# Reading a nanobody interface on a TetR family regulator

The target was a TetR family transcriptional regulator C-terminal domain-containing protein from Bacillota, and the binder was a 114-residue nanobody.

Target sequence: MNTAIESDDTHPELRKKAQKSLERMLQYIKEILYQGIQNCELRSNLDIDALATFIFSALEGGIMLSKLEGNNRHMQFNIESLSKYLEQFSLQSS

Starting design: QVQLVETGGGLVQPGGSLRLSCTASGFTGDIFLMTWYRQAPGKQRELVAVILVSDGNANYTDSVRGRFTISRDNTKNMVYLQMNSLKPEDTAVYYCNVNGSSSWGQGTQVTVSS

Backbone model:
């Protein structure tokens, strides 16, 4: 039952701005994946929402770790691993 | 099918500047990730600059931070690396990449020599 009053006024303006920014970033990646499916470059049975979230998280996490370390080692690793992972969903199998 | 062509390299004195350009074509979607790598003789290829298109979040290796800037043009088909205050240790072949593509260009040689 939805009778609980949600307390969400701790940081409402910052959360709203962050939510809109996240939505824009995820939608950008989802559109790219959708176009890949429409162009028959990716399998059509993909969970676009889940995959976009994973891609976004891996890239942002790679940048965050790389900034903490002062080099791009983690980001380079994540780019390489993500590219290999995504090849599994490509319709161009070799 | 992704084709990458790097230009703008050359011989420059320490303290000088160069602007590298990369033309990317043949990709089937939009660009969401832009990168510049370099490879000096006898060394592994190193990611020196990266930017996420979705939010503009970027990172640079500390040895180039504040001296190099990655960017793109308004048409999204050109990637740039502005290189200022060049040092001999920046000597390398520079490669661009987009979206983590397995395709690579020939690169462009940058030589910084006193």

All structures here were predicted, and every change in binding was computed from those predictions rather than measured. Numbering runs sequentially along each chain, without an antibody scheme.

The starting design lay across a largely helical surface. Its CDR1 sat against target Y28, I32 and L59, while CDR2 stretched from target M25 past E60 and I63 to K67. Framework residues met target N72, M75 and Q76, and CDR3 made a backbone hydrogen bond to target S83. Mutations below always refer to the binder, and each mutant was built from and compared with the best design so far.

## Where CDR1 and CDR2 meet the helices

F32V+L52V was predicted to bind far more weakly. In CDR1, F32 had packed against target Y28, I32 and L59, and in CDR2, L52 had rested on target L59, E60 and I63. Valine is shorter than either, so the pair may have left this surface underfilled. The mutant could not be placed reliably on the target, so its contacts are unknown.

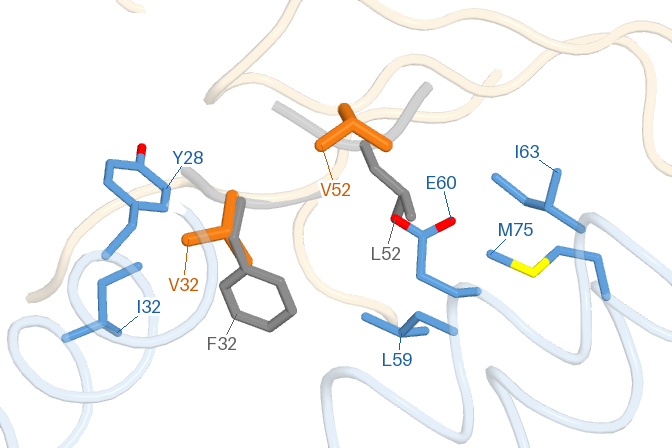
F32V+L52V overlaid on the earlier pose near target Y28, I32, L59 and I63, with old side chains gray, new ones orange and target residues blue. These views use one predicted model apiece and draw its polar contacts as dashes; the text counts only contacts that most of the models share.

L52I+D55L+N59Y, all in CDR2, also gave much weaker predicted binding, with no trustworthy pose. Replacing D55, which lay on target M25, removed a negative charge near target E60. However, isoleucine moved the branch point at 52, and tyrosine replaced the small amide that had hydrogen-bonded to target N72 and the backbone of N71. Their effects could not be separated.

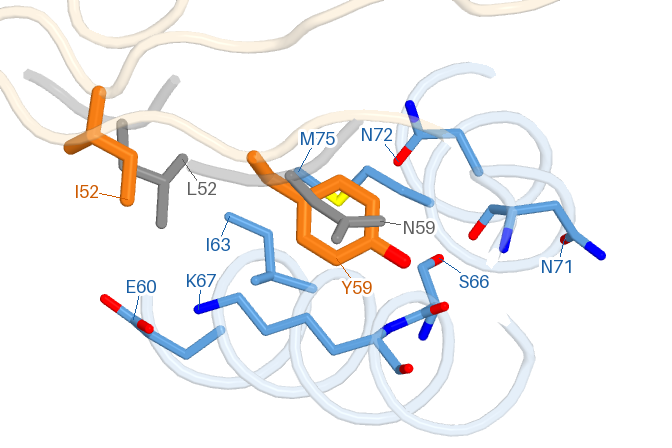
L52I and N59Y overlaid on the earlier pose, with target I63, K67, N71 and N72.

With N57S, the nanobody was predicted to bind more weakly. This CDR2 asparagine had hydrogen-bonded to target E60 and K67 and packed on I63. Serine only grazed E60 and I63, and neighboring binder A58 lost its backbone hydrogen bond to K67. Serine is polar too, so the likely problem was its shorter reach.

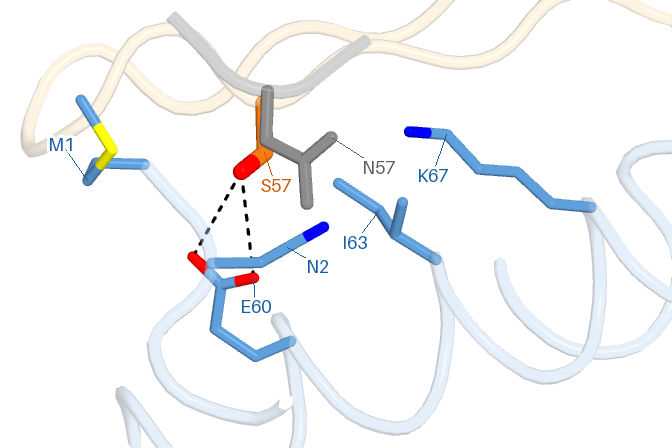
N57S beside target E60, I63 and K67.

Predicted binding fell steeply for L52H+N59Y, and no dependable pose emerged. Histidine put a polar ring where leucine had met target L59 and I63, while tyrosine again replaced the amide beside target N71 and N72. Either could have disturbed the fit.

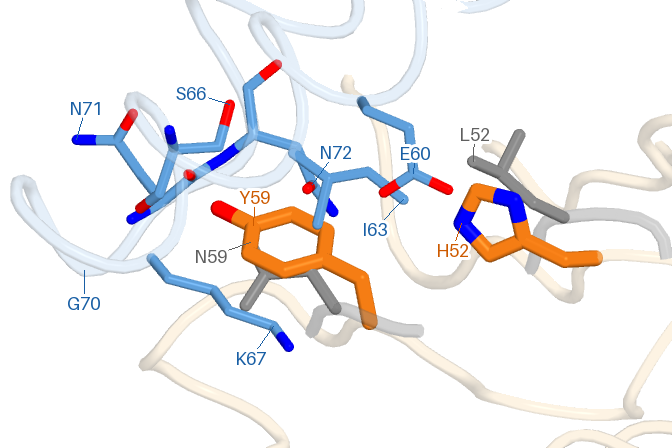
L52H+N59Y overlaid on the earlier pose, with target E60, I63, K67 and N72.

I31Y+T35L+G100N was likewise predicted to bind far more weakly. I31 in CDR1 and G100 in CDR3 had used their backbones to bond to target Y28 and S83, respectively, while T35 in CDR1 had only brushed target I79. All three side chains grew, but without a reliable pose the contacts could not explain the loss.

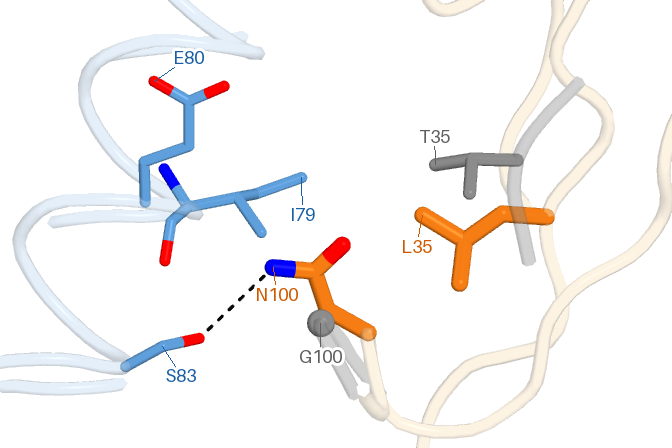
T35L and G100N near target I79, E80 and S83.

## CDR2 and its neighbors

S54Y was predicted to bind more tightly and became the best design so far. The CDR2 serine had packed only on target M25. Tyrosine kept that contact, reached target Y28, I29 and F56, and hydrogen-bonded to E60. Its ring suits a hydrophobic patch, and its hydroxyl suits a carboxylate at the rim. These gains apparently outweighed the packing that binder L52 lost with target E60 and binder V53 lost with target Y28.

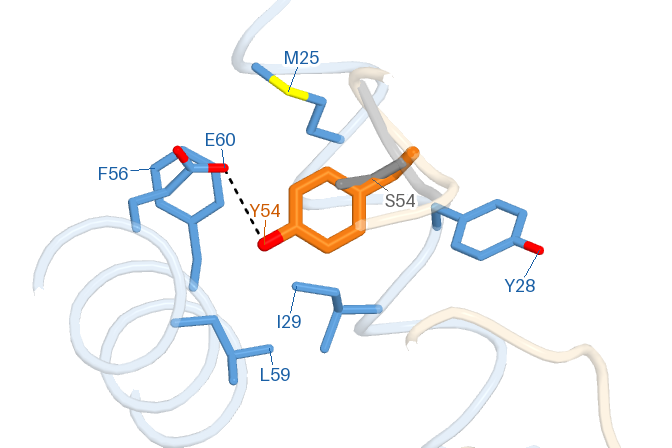
S54Y among target M25, Y28, I29, F56 and E60.

For L52F+V53F+N57F, the prediction was much weaker binding, with no settled pose. L52 had packed on target L59 and I63, V53 had skimmed target Y28, and N57 had bonded to target E60 and K67. The added rings may have crowded CDR2, and phenylalanine cannot supply the side-chain hydrogen bonds of asparagine.

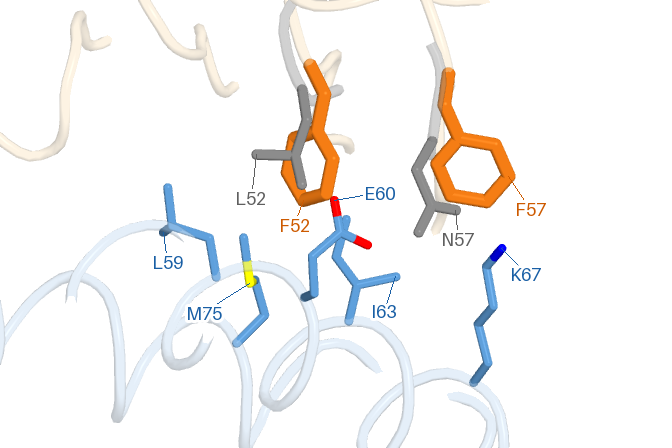
L52F and N57F overlaid on the earlier pose, with target L59, E60, I63 and K67.

L52K on its own was predicted to bind more weakly. Lysine formed a salt bridge with target E60 and still touched I63, but gave up leucine's packing on L59. CDR1 also shifted: binder I31 and F32 lost their contacts with target Y28, and binder D30 came near the like-charged target E41. The salt bridge, even with some new CDR1 packing, apparently did not repay these losses and the cost of bringing a charge to a hydrophobic site.

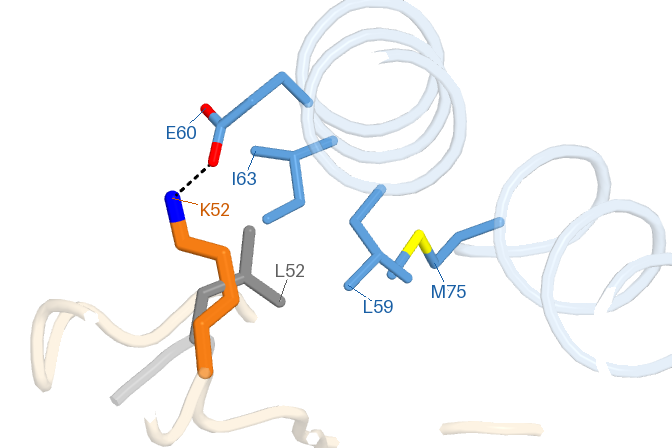
L52K beside target L59, E60, I63 and M75.

I31Y+V50G+L52P brought a large drop in predicted binding and could not be positioned with confidence. Tyrosine enlarged the CDR1 residue whose backbone bonded to target Y28. Glycine removed the CDR2 side chain resting on target M75, and proline replaced the leucine on target L59 and I63. Glycine loosens a backbone and proline constrains it, so the shape of CDR2 may also have suffered.

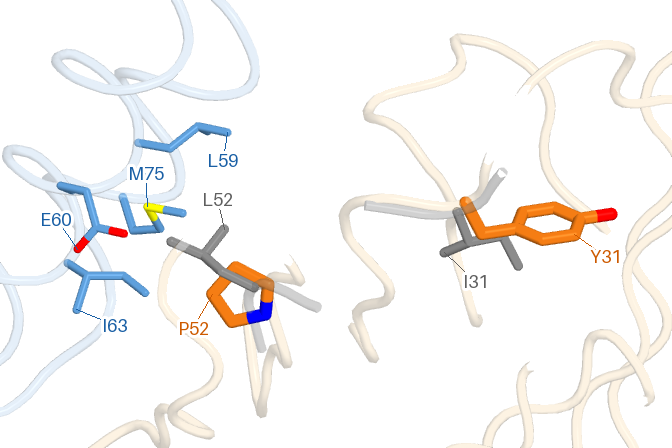
I31Y and L52P overlaid on the earlier pose, with target L59, E60, I63 and M75.

The N59D mutant was predicted to bind more weakly. Aspartate still packed on target I63 and K67 and found a hydrogen bond to S66, but lost asparagine's bonds to target N71 and N72. Binder framework residues R45 and V48 also lost backbone bonds to target Q76 and N72, respectively. The two side chains are similar in size, but only the amide can donate a hydrogen bond, which probably mattered here.

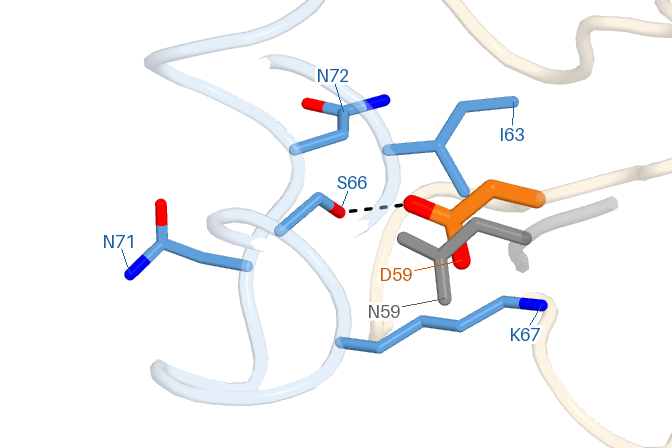
N59D near target S66, K67, N71 and N72.

F32E+T35S, both in CDR1, was predicted to bind much more weakly and had no reliable pose. T35 had made only glancing contact with target I79, whereas F32 had packed on target Y28, I32 and L59. A carboxylate on that hydrophobic patch is the likelier cause, although it was not tested alone.

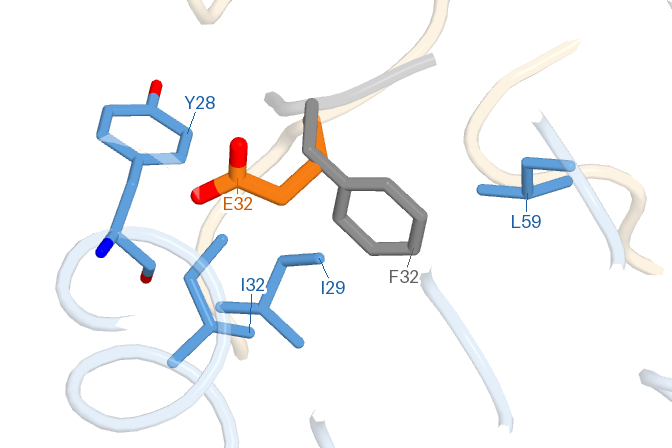
F32E overlaid on the earlier pose, with target Y28, I29, I32 and L59.

Weaker binding was predicted for V50L+N59I. Leucine packed on target M75, as valine had. Isoleucine stayed against target I63 and K67 but could not hydrogen-bond to N71 or N72, and binder N57 lost its contacts with target I63 and K67. As with N59D, this suggests a need for the amide at 59, though V50L may have contributed.

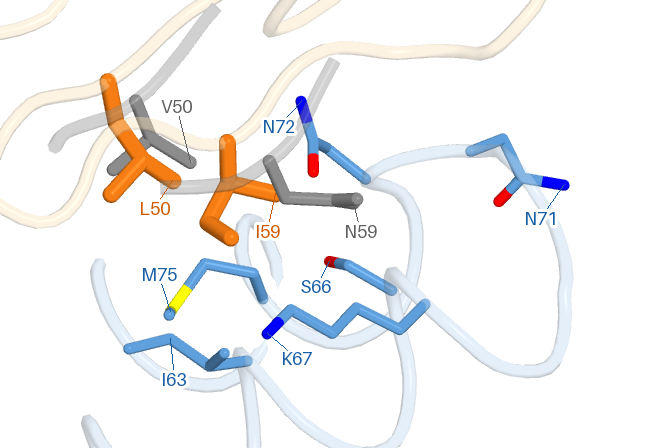
V50L+N59I with target I63, K67, N71, N72 and M75.

## Around the rim and across the center

G29Y+S102R was predicted to bind more tightly and took over as the best design so far, keeping S54Y. Neither original residue had been in steady contact with the target. In CDR1, the tyrosine now packed on target I32, Q35 and E41, and in CDR3, the arginine formed a salt bridge with target E87. Both seem to have extended the interface, and their shares of the gain are unknown.

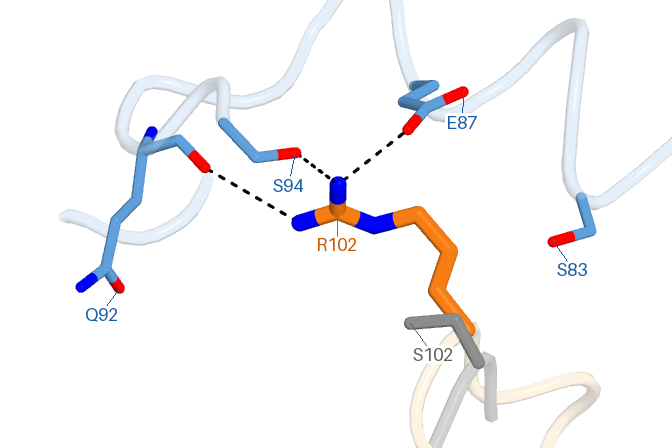
S102R near target S83 and E87.

A58E left predicted binding essentially unchanged and was not kept. This CDR2 position bonded to target K67 through its backbone, which glutamate did just as alanine had. The new carboxylate formed no salt bridge, so a nearby lysine was apparently not enough to make the charge useful.

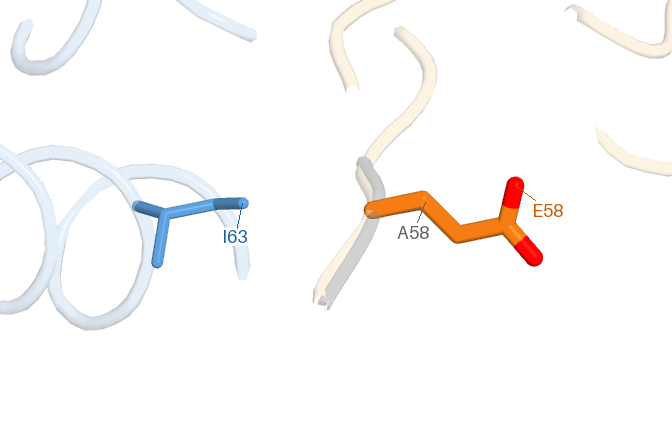
A58E with target I63.

L33R+V53Y+D55E was predicted to bind far more weakly, and its pose was uncertain. Arginine put a charge where CDR1 had packed on target I79, tyrosine added bulk beside target Y28, and glutamate kept a negative charge at a position near target E60. Any of these could have been costly.

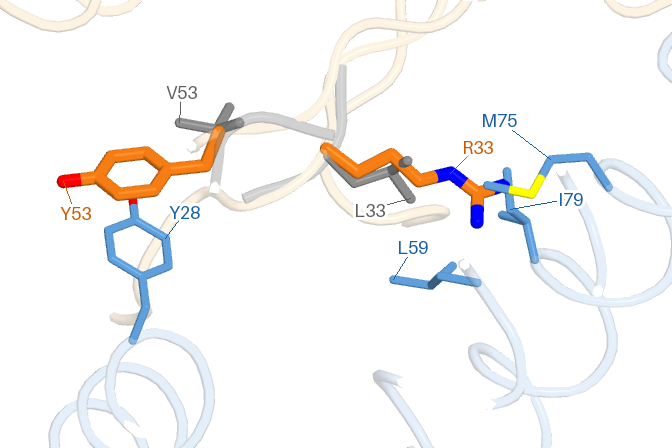
L33R and V53Y overlaid on the earlier pose, with target Y28, L59, M75 and I79.

With F32L, predicted binding stayed about the same, and the best design so far stood. Leucine preserved phenylalanine's contacts with target Y28, I32 and L59 and added I29, suggesting that this site needed hydrophobic bulk but not necessarily a ring. Elsewhere, binder N57 lost its bond to target E60, with no evident net cost.

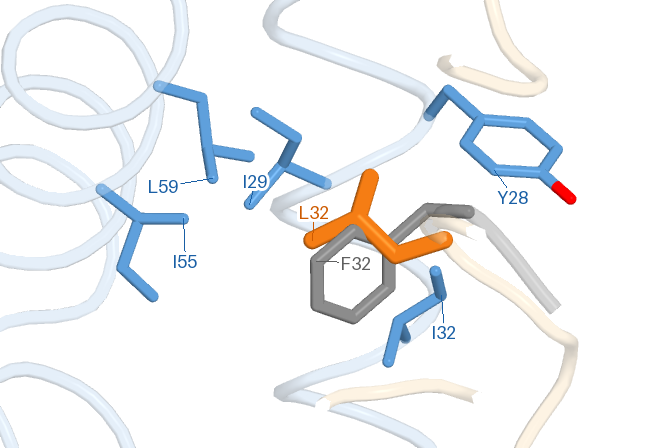
F32L among target Y28, I29, I32 and L59.

Tighter binding was predicted for F32L+G100M+S101R, which became the best design so far. L32 packed on target I29, I32 and L59. In CDR3, methionine kept glycine's backbone bond to target S83 and added hydrophobic packing on I79 and L82. Arginine formed a salt bridge with target E41, where serine had lacked any steady contact. Since F32L alone had changed little, the gain probably came from one or both CDR3 mutations.

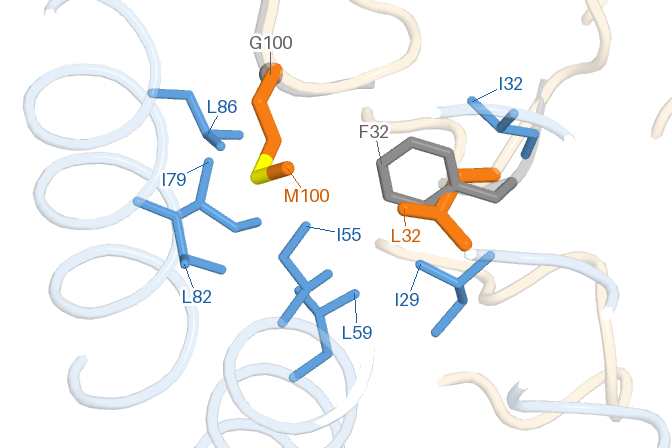
F32L and G100M with target I29, I32, L59, I79 and L82.

N57Q made no appreciable difference to predicted binding and was not carried forward. Glutamine kept asparagine's packing on target I63 and its hydrogen bond to K67, and restored the bond to E60. Unlike serine, either amide seemed long enough for this site, and the E60 bond appeared to add little.

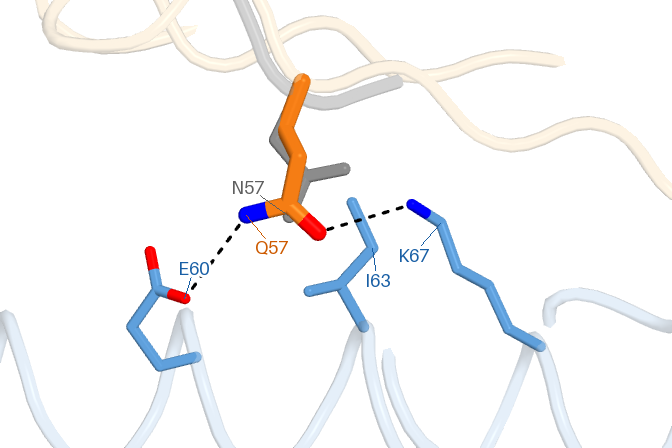
N57Q beside target E60, I63 and K67.

## The whole interface

The best design overall carried G29Y+F32L+S54Y+G100M+S101R+S102R. It had a confidently modelled interface and was predicted to bind far more tightly than the starting design.

Final design: QVQLVETGGGLVQPGGSLRLSCTASGFTYDILLMTWYRQAPGKQRELVAVILVYDGNANYTDSVRGRFTISRDNTKNMVYLQMNSLKPEDTAVYYCNVNMRRSWGQGTQVTVSS

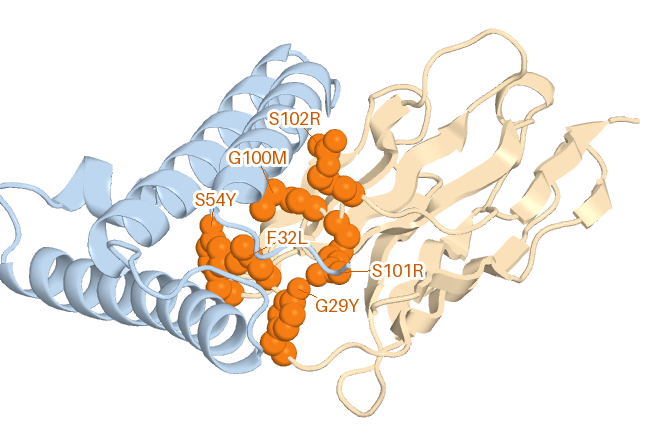
The final complex, with the target pale blue, the binder pale orange and the side chains that differ from the start as orange spheres.

The predictions favor hydrophobic side chains in the center: leucine or phenylalanine at binder 32 against target I32 and L59, leucine at 52 against target L59 and I63, and tyrosine at 54, covering target M25, Y28, I29 and F56 while bonding to E60. Beside these, they favor an amide at binder 57 for target K67 and asparagine at 59 for target N71 and N72. The framework contacts with target N72, M75 and Q76 persisted from start to finish.

Toward the edges, they favor tyrosine at binder 29, methionine at 100 against target I79 and L82, and arginines at 101 and 102 facing target E41 and E87, although these were tested only in combinations. They argue against lysine at binder 52, a short side chain at 57 and loss of the amide at 59. Every mutant that changed L52 was predicted to bind more weakly, as was the one with a charge at 32, though most of these carried other mutations too.